# Fitting a minibinder to a HEPN domain protein

The target is a SAV-6107-like HEPN domain-containing protein from Pseudonocardiaceae, possibly just one domain of it. The site combines a largely hydrophobic helical surface with an arginine-rich loop.

Target sequence: MSVPLHFPVPSPRRPDNARTAVPAPRNPQAVSLLAHAMRTLREAEGSTTPADRYSVAYLAAIRASAAVLAMRGRPHRARARPASVWELLVRNAPELREWAAFFAAGSSRRAAVQAGVSRLVDAETADDLVRRTGEFLELVRQIVHGAGR

Starting 72-residue minibinder: MTLEELKKLVKAILESDLTVGEKLNIFIQRGFAPMKKLVAASPEDAEELRKAIEEHSKGNEFMRAFMMEALN

Modelled complex:
Amino acid sequence: MSVPLHFPVPSPRRPDNARTAVPAPRNPQAVSLLAHAMRTLREAEGSTTPADRYSVAYLAAIRASAAVLAMRGRPHRARARPASVWELLVRNAPELREWAAFFAAGSSRRAAVQAGVSRLVDAETADDLVRRTGEFLELVRQIVHGAGR
Amino acid sequence: MTLEELKKLVKAILESDLTVGEKLNIFIQRGFAPMKKLVAASPEDAEELRKAIEEHSKGNEFMRAFMMEALN
Repeated sequence: MSVPLHFPVPSPRRPDNARTAVPAPRNPQAVSLLAHAMRTLREAEGSTTPADRYSVAYLAAIRASAAVLAMRGRPHRARARPASVWELLVRNAPELREWAAFFAAGSSRRAAVQAGVSRLVDAETADDLVRRTGEFLELVRQIVHGAGR
Repeated sequence: MTLEELKKLVKAILESDLTVGEKLNIFIQRGFAPMKKLVAASPEDAEELRKAIEEHSKGNEFMRAFMMEALN
């Protein structure tokens, strides 16, 4: 029964519980969205062109913001001017304001890459976005999983 | 996914009694990427889809934001 091939993560706290069950997630939709965002970021890391890497990394950030809104979002009455994803993020998770500003500033570049203007993104810019998106996803993970200690 | 299939998905999500999280999960996992592919292939189809989103998304601020992001 007990011959697992790889045990990269030891049993840190409650060995029996850590091995046999993961507690039911508090918000299963947010957990699913975050898991999808993490897979998307891994896909970006494996993308061979800077344009694809940038576009897919940005998508990961969008998916992670959906996880936050699934956890905290209370839709408000529509306003005269529609809100962007990043404006909604600030309203529902004020601690992510600087991250929302960072991604909002990249929105036009992502849209241009999506439309085929790939020369606007070099490898350094794409790799920077991947790195920053990884940092963002870790903060979102803490929100979704309650400080994931 | 065709334009008509995407319009049906958008309408179904927006008219549903699902929770915010369920709506986001469905759209992000099933609609977002196909919509971006459609937009890249046809600006005319993108405009038609934009009108459908605007028609059906009144009072659904979160879904409108994410659907419009897919059109960018």

All structures and binding effects described here are computed, not measured.

## The hydrophobic face of the binder's second and fourth helices

What does phenylalanine do in place of the binder's Leu24? The modelled interaction stays about the same, so leucine remains. Leucine rests against target Ala66, Leu69 and Ala70, while the ring trades Ala70 for Leu33. Target His36 switches partners from binder Gln29 to Ile28, and binder Phe32 loses target Ile62, suggesting a reshuffle with no net benefit.

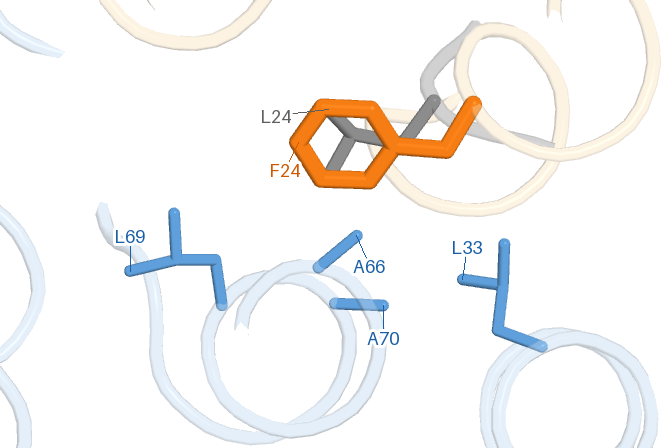
Phenylalanine (orange) in place of binder Leu24 (gray), with target Leu33, Ala66, Leu69 and Ala70 in blue. Dashes in these pictures mark polar contacts in a single prediction; only those that persist from model to model count as bonds in the text.

Can histidine serve in place of the binder's Phe66? This mutant comes out far behind in the prediction and is dropped. Phenylalanine covers target Ile62, Ala66, Leu69 and Val85, whereas with histidine the model finds no reliable binding arrangement. A smaller, polar ring probably suits this greasy patch poorly.

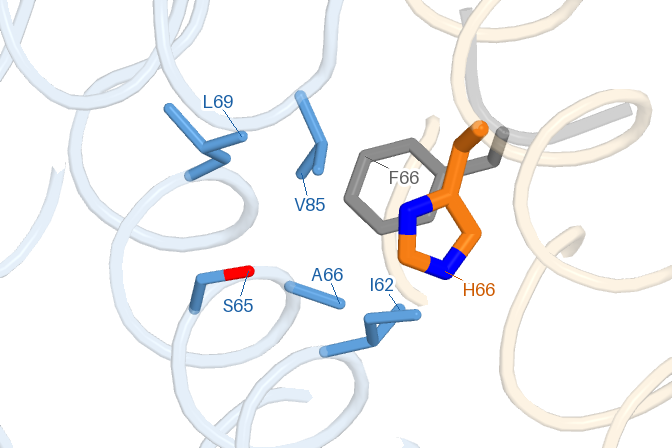
Histidine in place of binder Phe66, near target Ile62, Ala66, Leu69 and Val85.

How about histidine in place of the binder's Gly21? The modelled interaction gets much weaker, and glycine stays. Glycine only grazes target Gln29, Leu33 and Ala70, while histidine presses against Ala70. That added contact doesn't explain the loss, though a bulky residue here may hold the helices apart.

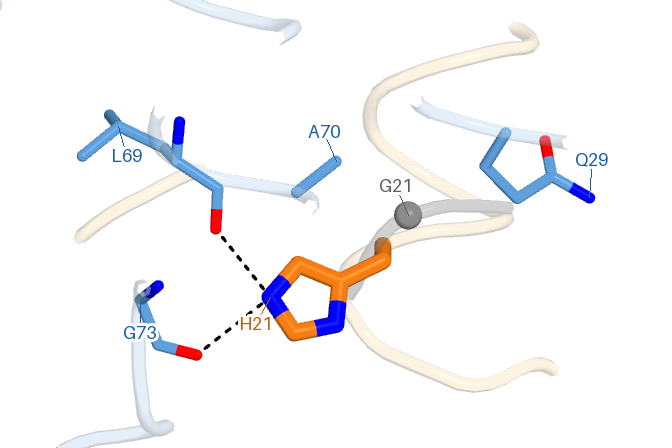
Histidine in place of binder Gly21, with target Gln29, Leu69, Ala70 and Gly73.

What happens with lysine in place of the binder's Phe62? By the model, this mutant is far less likely to bind, and it is set aside. The ring lies against target Leu69, Gly73 and Leu88, but the lysine version cannot be placed with confidence. Burying a charge beside those leucines is the likely cost.

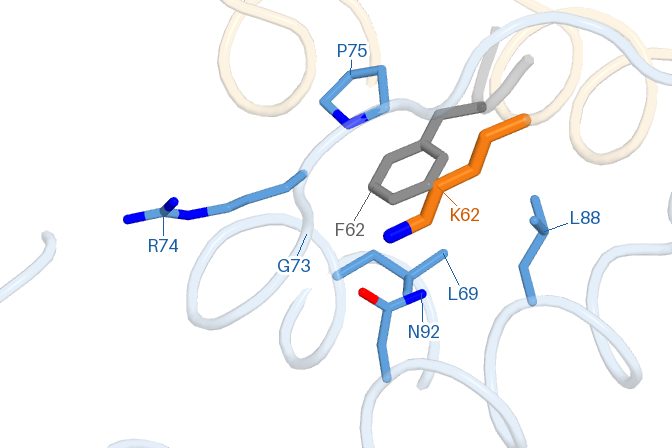
Lysine in place of binder Phe62, overlaid on the earlier pose near target Leu69, Gly73 and Leu88.

Does leucine in place of the binder's Ile28 make a difference? The modelled interaction gets stronger, making this the best design so far. Isoleucine touches target Leu33 and Arg63; leucine keeps Leu33 and forms a backbone hydrogen bond to Arg63. Moving the side chain's branch away from the backbone may let the helix settle better, even though binder Val20, Leu24 and Glu69 lose contact with target Pro75, Ala70 and Val85, respectively.

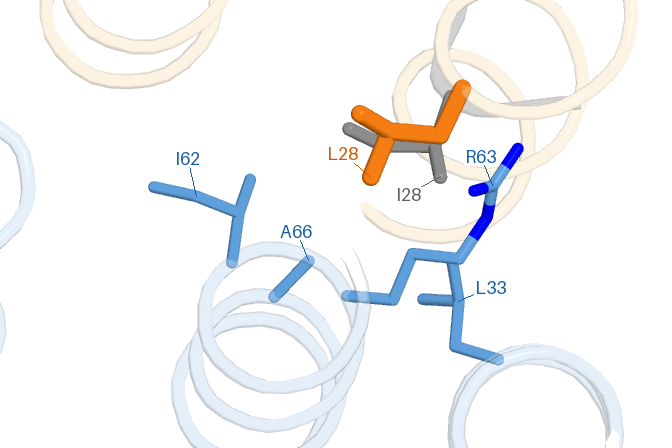
Leucine in place of binder Ile28, beside target Leu33, Ile62, Arg63 and Ala66.

## The central patch and its flanking arginines

With Leu28 carried forward, what does arginine do in place of the binder's Glu69? It is expected to reduce affinity sharply, so glutamate stays. Glutamate hydrogen bonds to target Tyr58, touches Ile62 and forms a salt bridge with Arg110. The mutant yields no convincing complex, plausibly because two positive charges would now face each other.

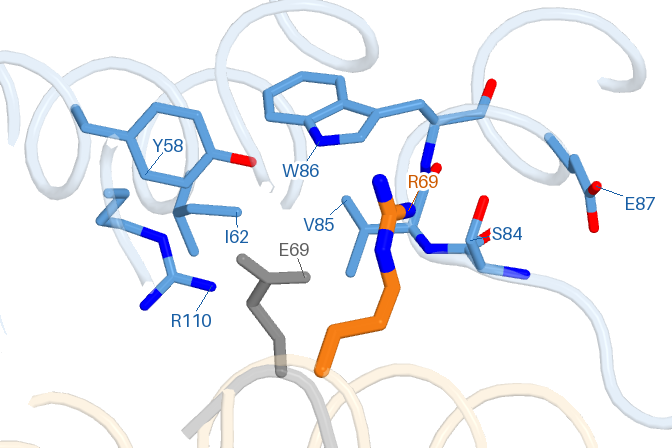
Arginine in place of binder Glu69, overlaid on the earlier pose near target Tyr58, Ile62 and Arg110.

Could lysine work in place of the binder's Phe66? It falls far behind in the prediction and is discarded. Where the ring nestled among target Ile62, Ala66, Leu69 and Val85, no dependable fit emerges. Together with histidine, lysine suggests that this position needs a nonpolar side chain.

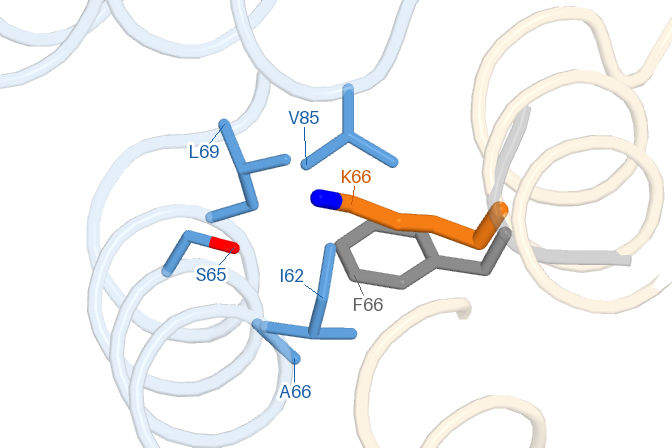
Lysine in place of binder Phe66, overlaid on the earlier pose near target Ile62, Ala66, Leu69 and Val85.

What about serine in place of the binder's Ala65? The model makes binding much less likely, and alanine is kept. Its methyl group sits against target Val85, while the serine mutant's placement is uncertain. The added hydroxyl may have to shed water without finding a hydrogen bond partner in return.

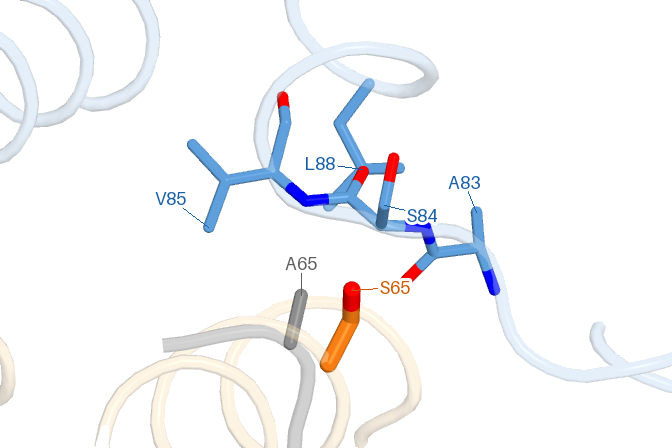
Serine in place of binder Ala65, overlaid on the earlier pose near target Ala83, Ser84, Val85 and Leu88.

How does tyrosine fare in place of the binder's Leu24? The modelled interaction becomes far weaker, so leucine stays. Leucine contacts target Ala66 in this design, and tyrosine leaves the binder without a clear docking position. Since phenylalanine is tolerated in the starting design, the hydroxyl is a likelier culprit than the ring, although neighbouring binder Leu28 also differs.

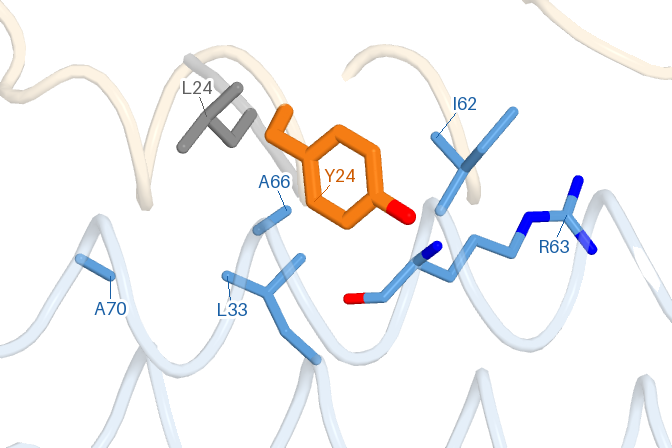
Tyrosine in place of binder Leu24, with target Leu33, Ala66 and Ala70.

And lysine in place of the binder's Glu61? A large drop in affinity is expected, and the replacement is not kept. Glutamate leans on target Leu88 and pairs with Arg91, whereas lysine gives no trustworthy bound structure. Repulsion from the target's nearby arginines is a reasonable explanation.

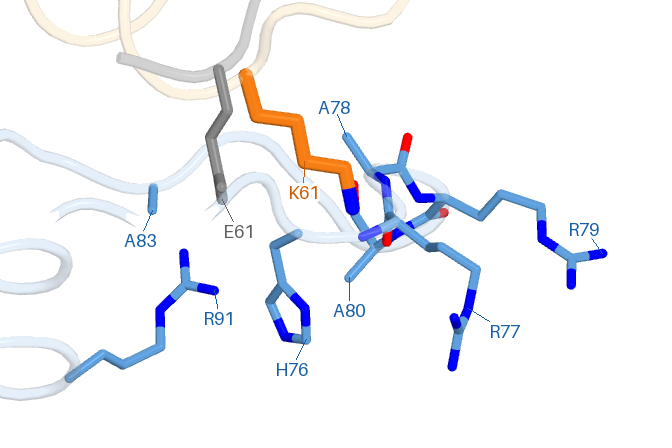
Lysine in place of binder Glu61, overlaid on the earlier pose near target Arg77, Arg79 and Arg91.

## Beside the target's loop

What comes of isoleucine in place of the binder's Phe62? It comes out ahead in the prediction and joins Leu28 in the best design so far. Phenylalanine touches target Leu69, Gly73, Arg74 and Leu88, of which isoleucine keeps Gly73 and Leu88. Meanwhile, binder Val20 and Leu24 regain target Pro75 and Ala70, and binder Gly59 forms a backbone-to-backbone hydrogen bond with target Arg77. A smaller side chain that, unlike lysine, remains hydrophobic may let the surrounding surfaces close together.

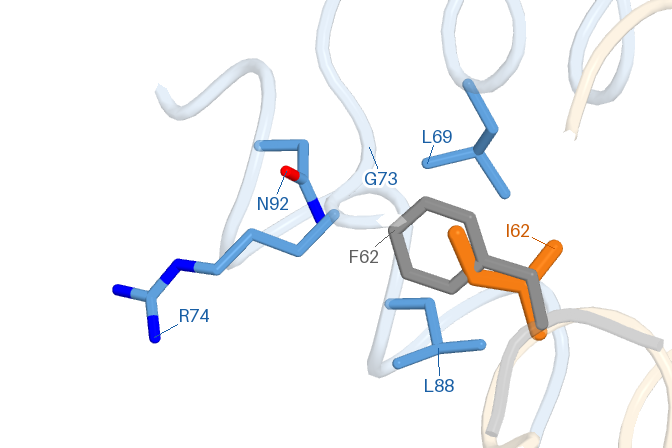
Isoleucine in place of binder Phe62, with target Leu69, Gly73, Arg74 and Leu88.

Where does valine in place of the binder's Glu61 lead? Predicted binding is about level, and glutamate remains. Glutamate now forms salt bridges with target Arg77 and Arg91 and touches Ala80, Ala83 and Leu88. Valine gives up the bridges and lies against target Ala80, Pro82 and Leu88. Given the lysine result, avoiding positive charge seems to matter more here than supplying negative charge.

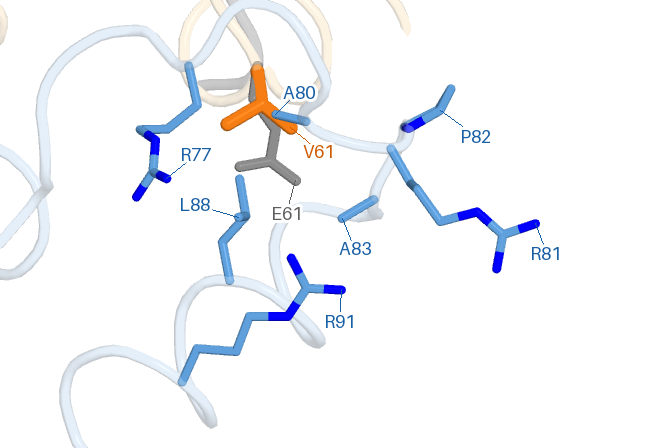
Valine in place of binder Glu61, among target Arg77, Ala80, Pro82, Leu88 and Arg91.

## The binder's second helix and the rim of the site

Does leucine in place of the binder's Val39 matter? Expected affinity hardly moves, so valine stays. Valine just brushes target Gln114, and leucine makes no consistent contact. The position seems too peripheral for this replacement to count.

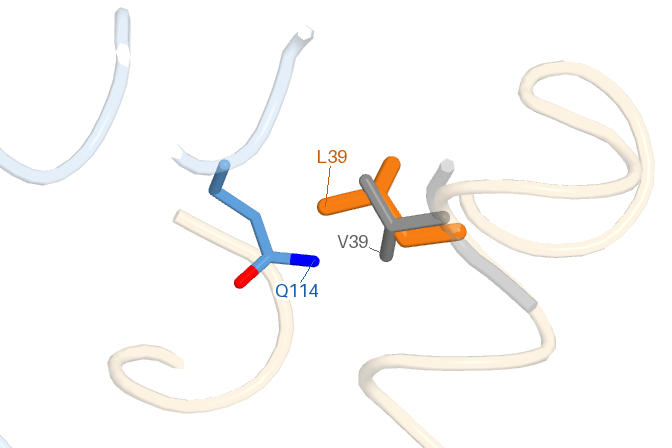
Leucine in place of binder Val39, with target Gln114.

What follows from isoleucine in place of the binder's Leu24? The modelled interaction gets weaker, and leucine is retained. Isoleucine keeps leucine's contacts with target Leu33, Ala66 and Ala70 and adds Leu69, but binder Asn25 loses its hydrogen bonds to target Ser32 and the backbone of target Gln29. Branching close to the backbone may nudge that neighbour out of line.

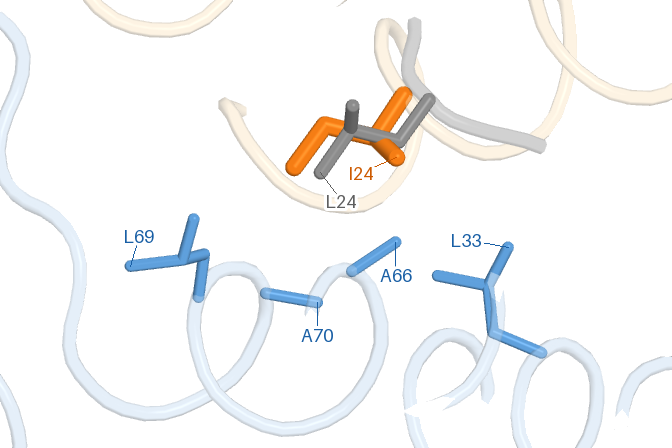
Isoleucine in place of binder Leu24, beside target Leu33, Ala66, Leu69 and Ala70.

How does aspartate do in place of the binder's Gln29? It is about as likely to bind, by the model, and is not carried forward. Glutamine scarcely reaches target His36, while aspartate hydrogen bonds to it and forms a salt bridge with target Arg63. However, the bond between binder Gly59 and target Arg77 disappears, perhaps cancelling the gain.

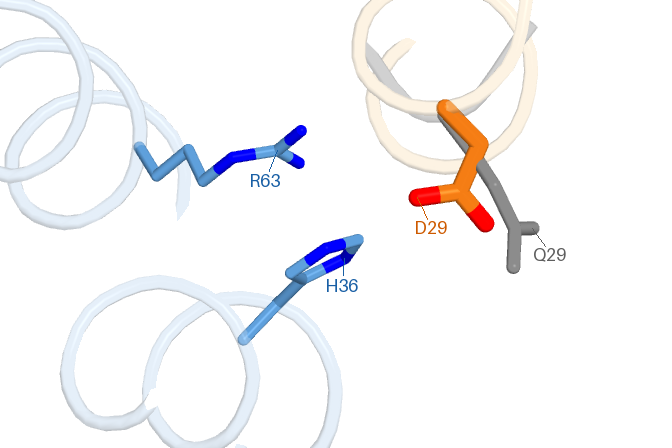
Aspartate in place of binder Gln29, with target His36 and Arg63.

What does asparagine bring in place of Gly59, in a loop of the binder? The prediction is roughly a tie, and glycine stays. Glycine's backbone hydrogen bond with target Arg77 gives way to glancing contact with target His76 and Ala78. Binder Leu24 picks up target Leu69, which may compensate.

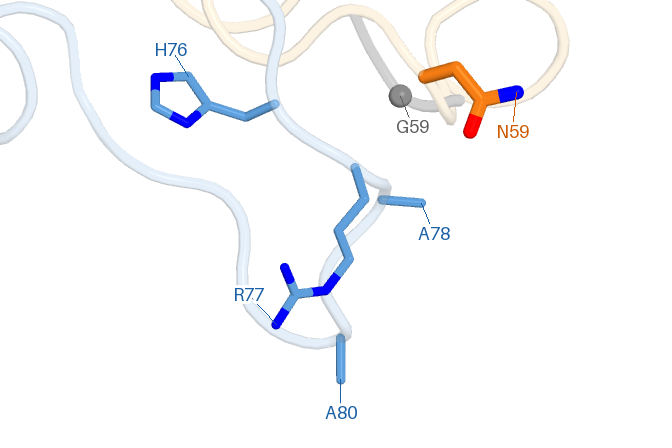
Asparagine in place of binder Gly59, near target His76, Arg77, Ala78 and Ala80.

## The whole interface

The best design overall has leucine in place of Ile28 and isoleucine in place of Phe62, and it comes out far ahead of the start in the prediction.

Its sequence: MTLEELKKLVKAILESDLTVGEKLNIFLQRGFAPMKKLVAASPEDAEELRKAIEEHSKGNEIMRAFMMEALN

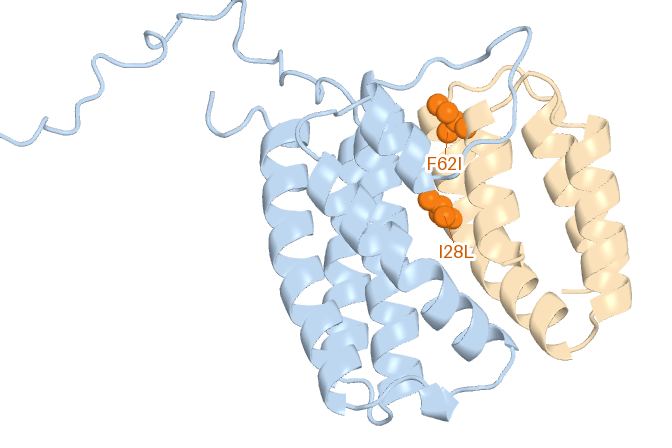
The final complex, with the target pale blue, the binder pale orange and the changed binder side chains, Leu28 and Ile62, as orange spheres.

The predictions favor a binder with a closely fitted nonpolar centre: Phe66 on the patch formed by target Ile62, Ala66, Leu69 and Val85, Ala65 against target Val85, and a compact Ile62 beside target Gly73 and Leu88. On the binder's second helix, they favor leucines at positions 24 and 28, next to a tiny Gly21 and an Asn25 that hydrogen bonds to target Gln29 and Ser32.

At the edges, the model prefers an acidic binder Glu69 facing target Arg110 and accepts glutamate or valine at binder position 61. The replacements at binder positions 29, 39 and 59 make little predicted difference. What the predictions advise against in the binder is positive charge at 61 or 69, polar or charged groups at 62, 65 or 66, bulk at 21, and tyrosine or isoleucine at 24.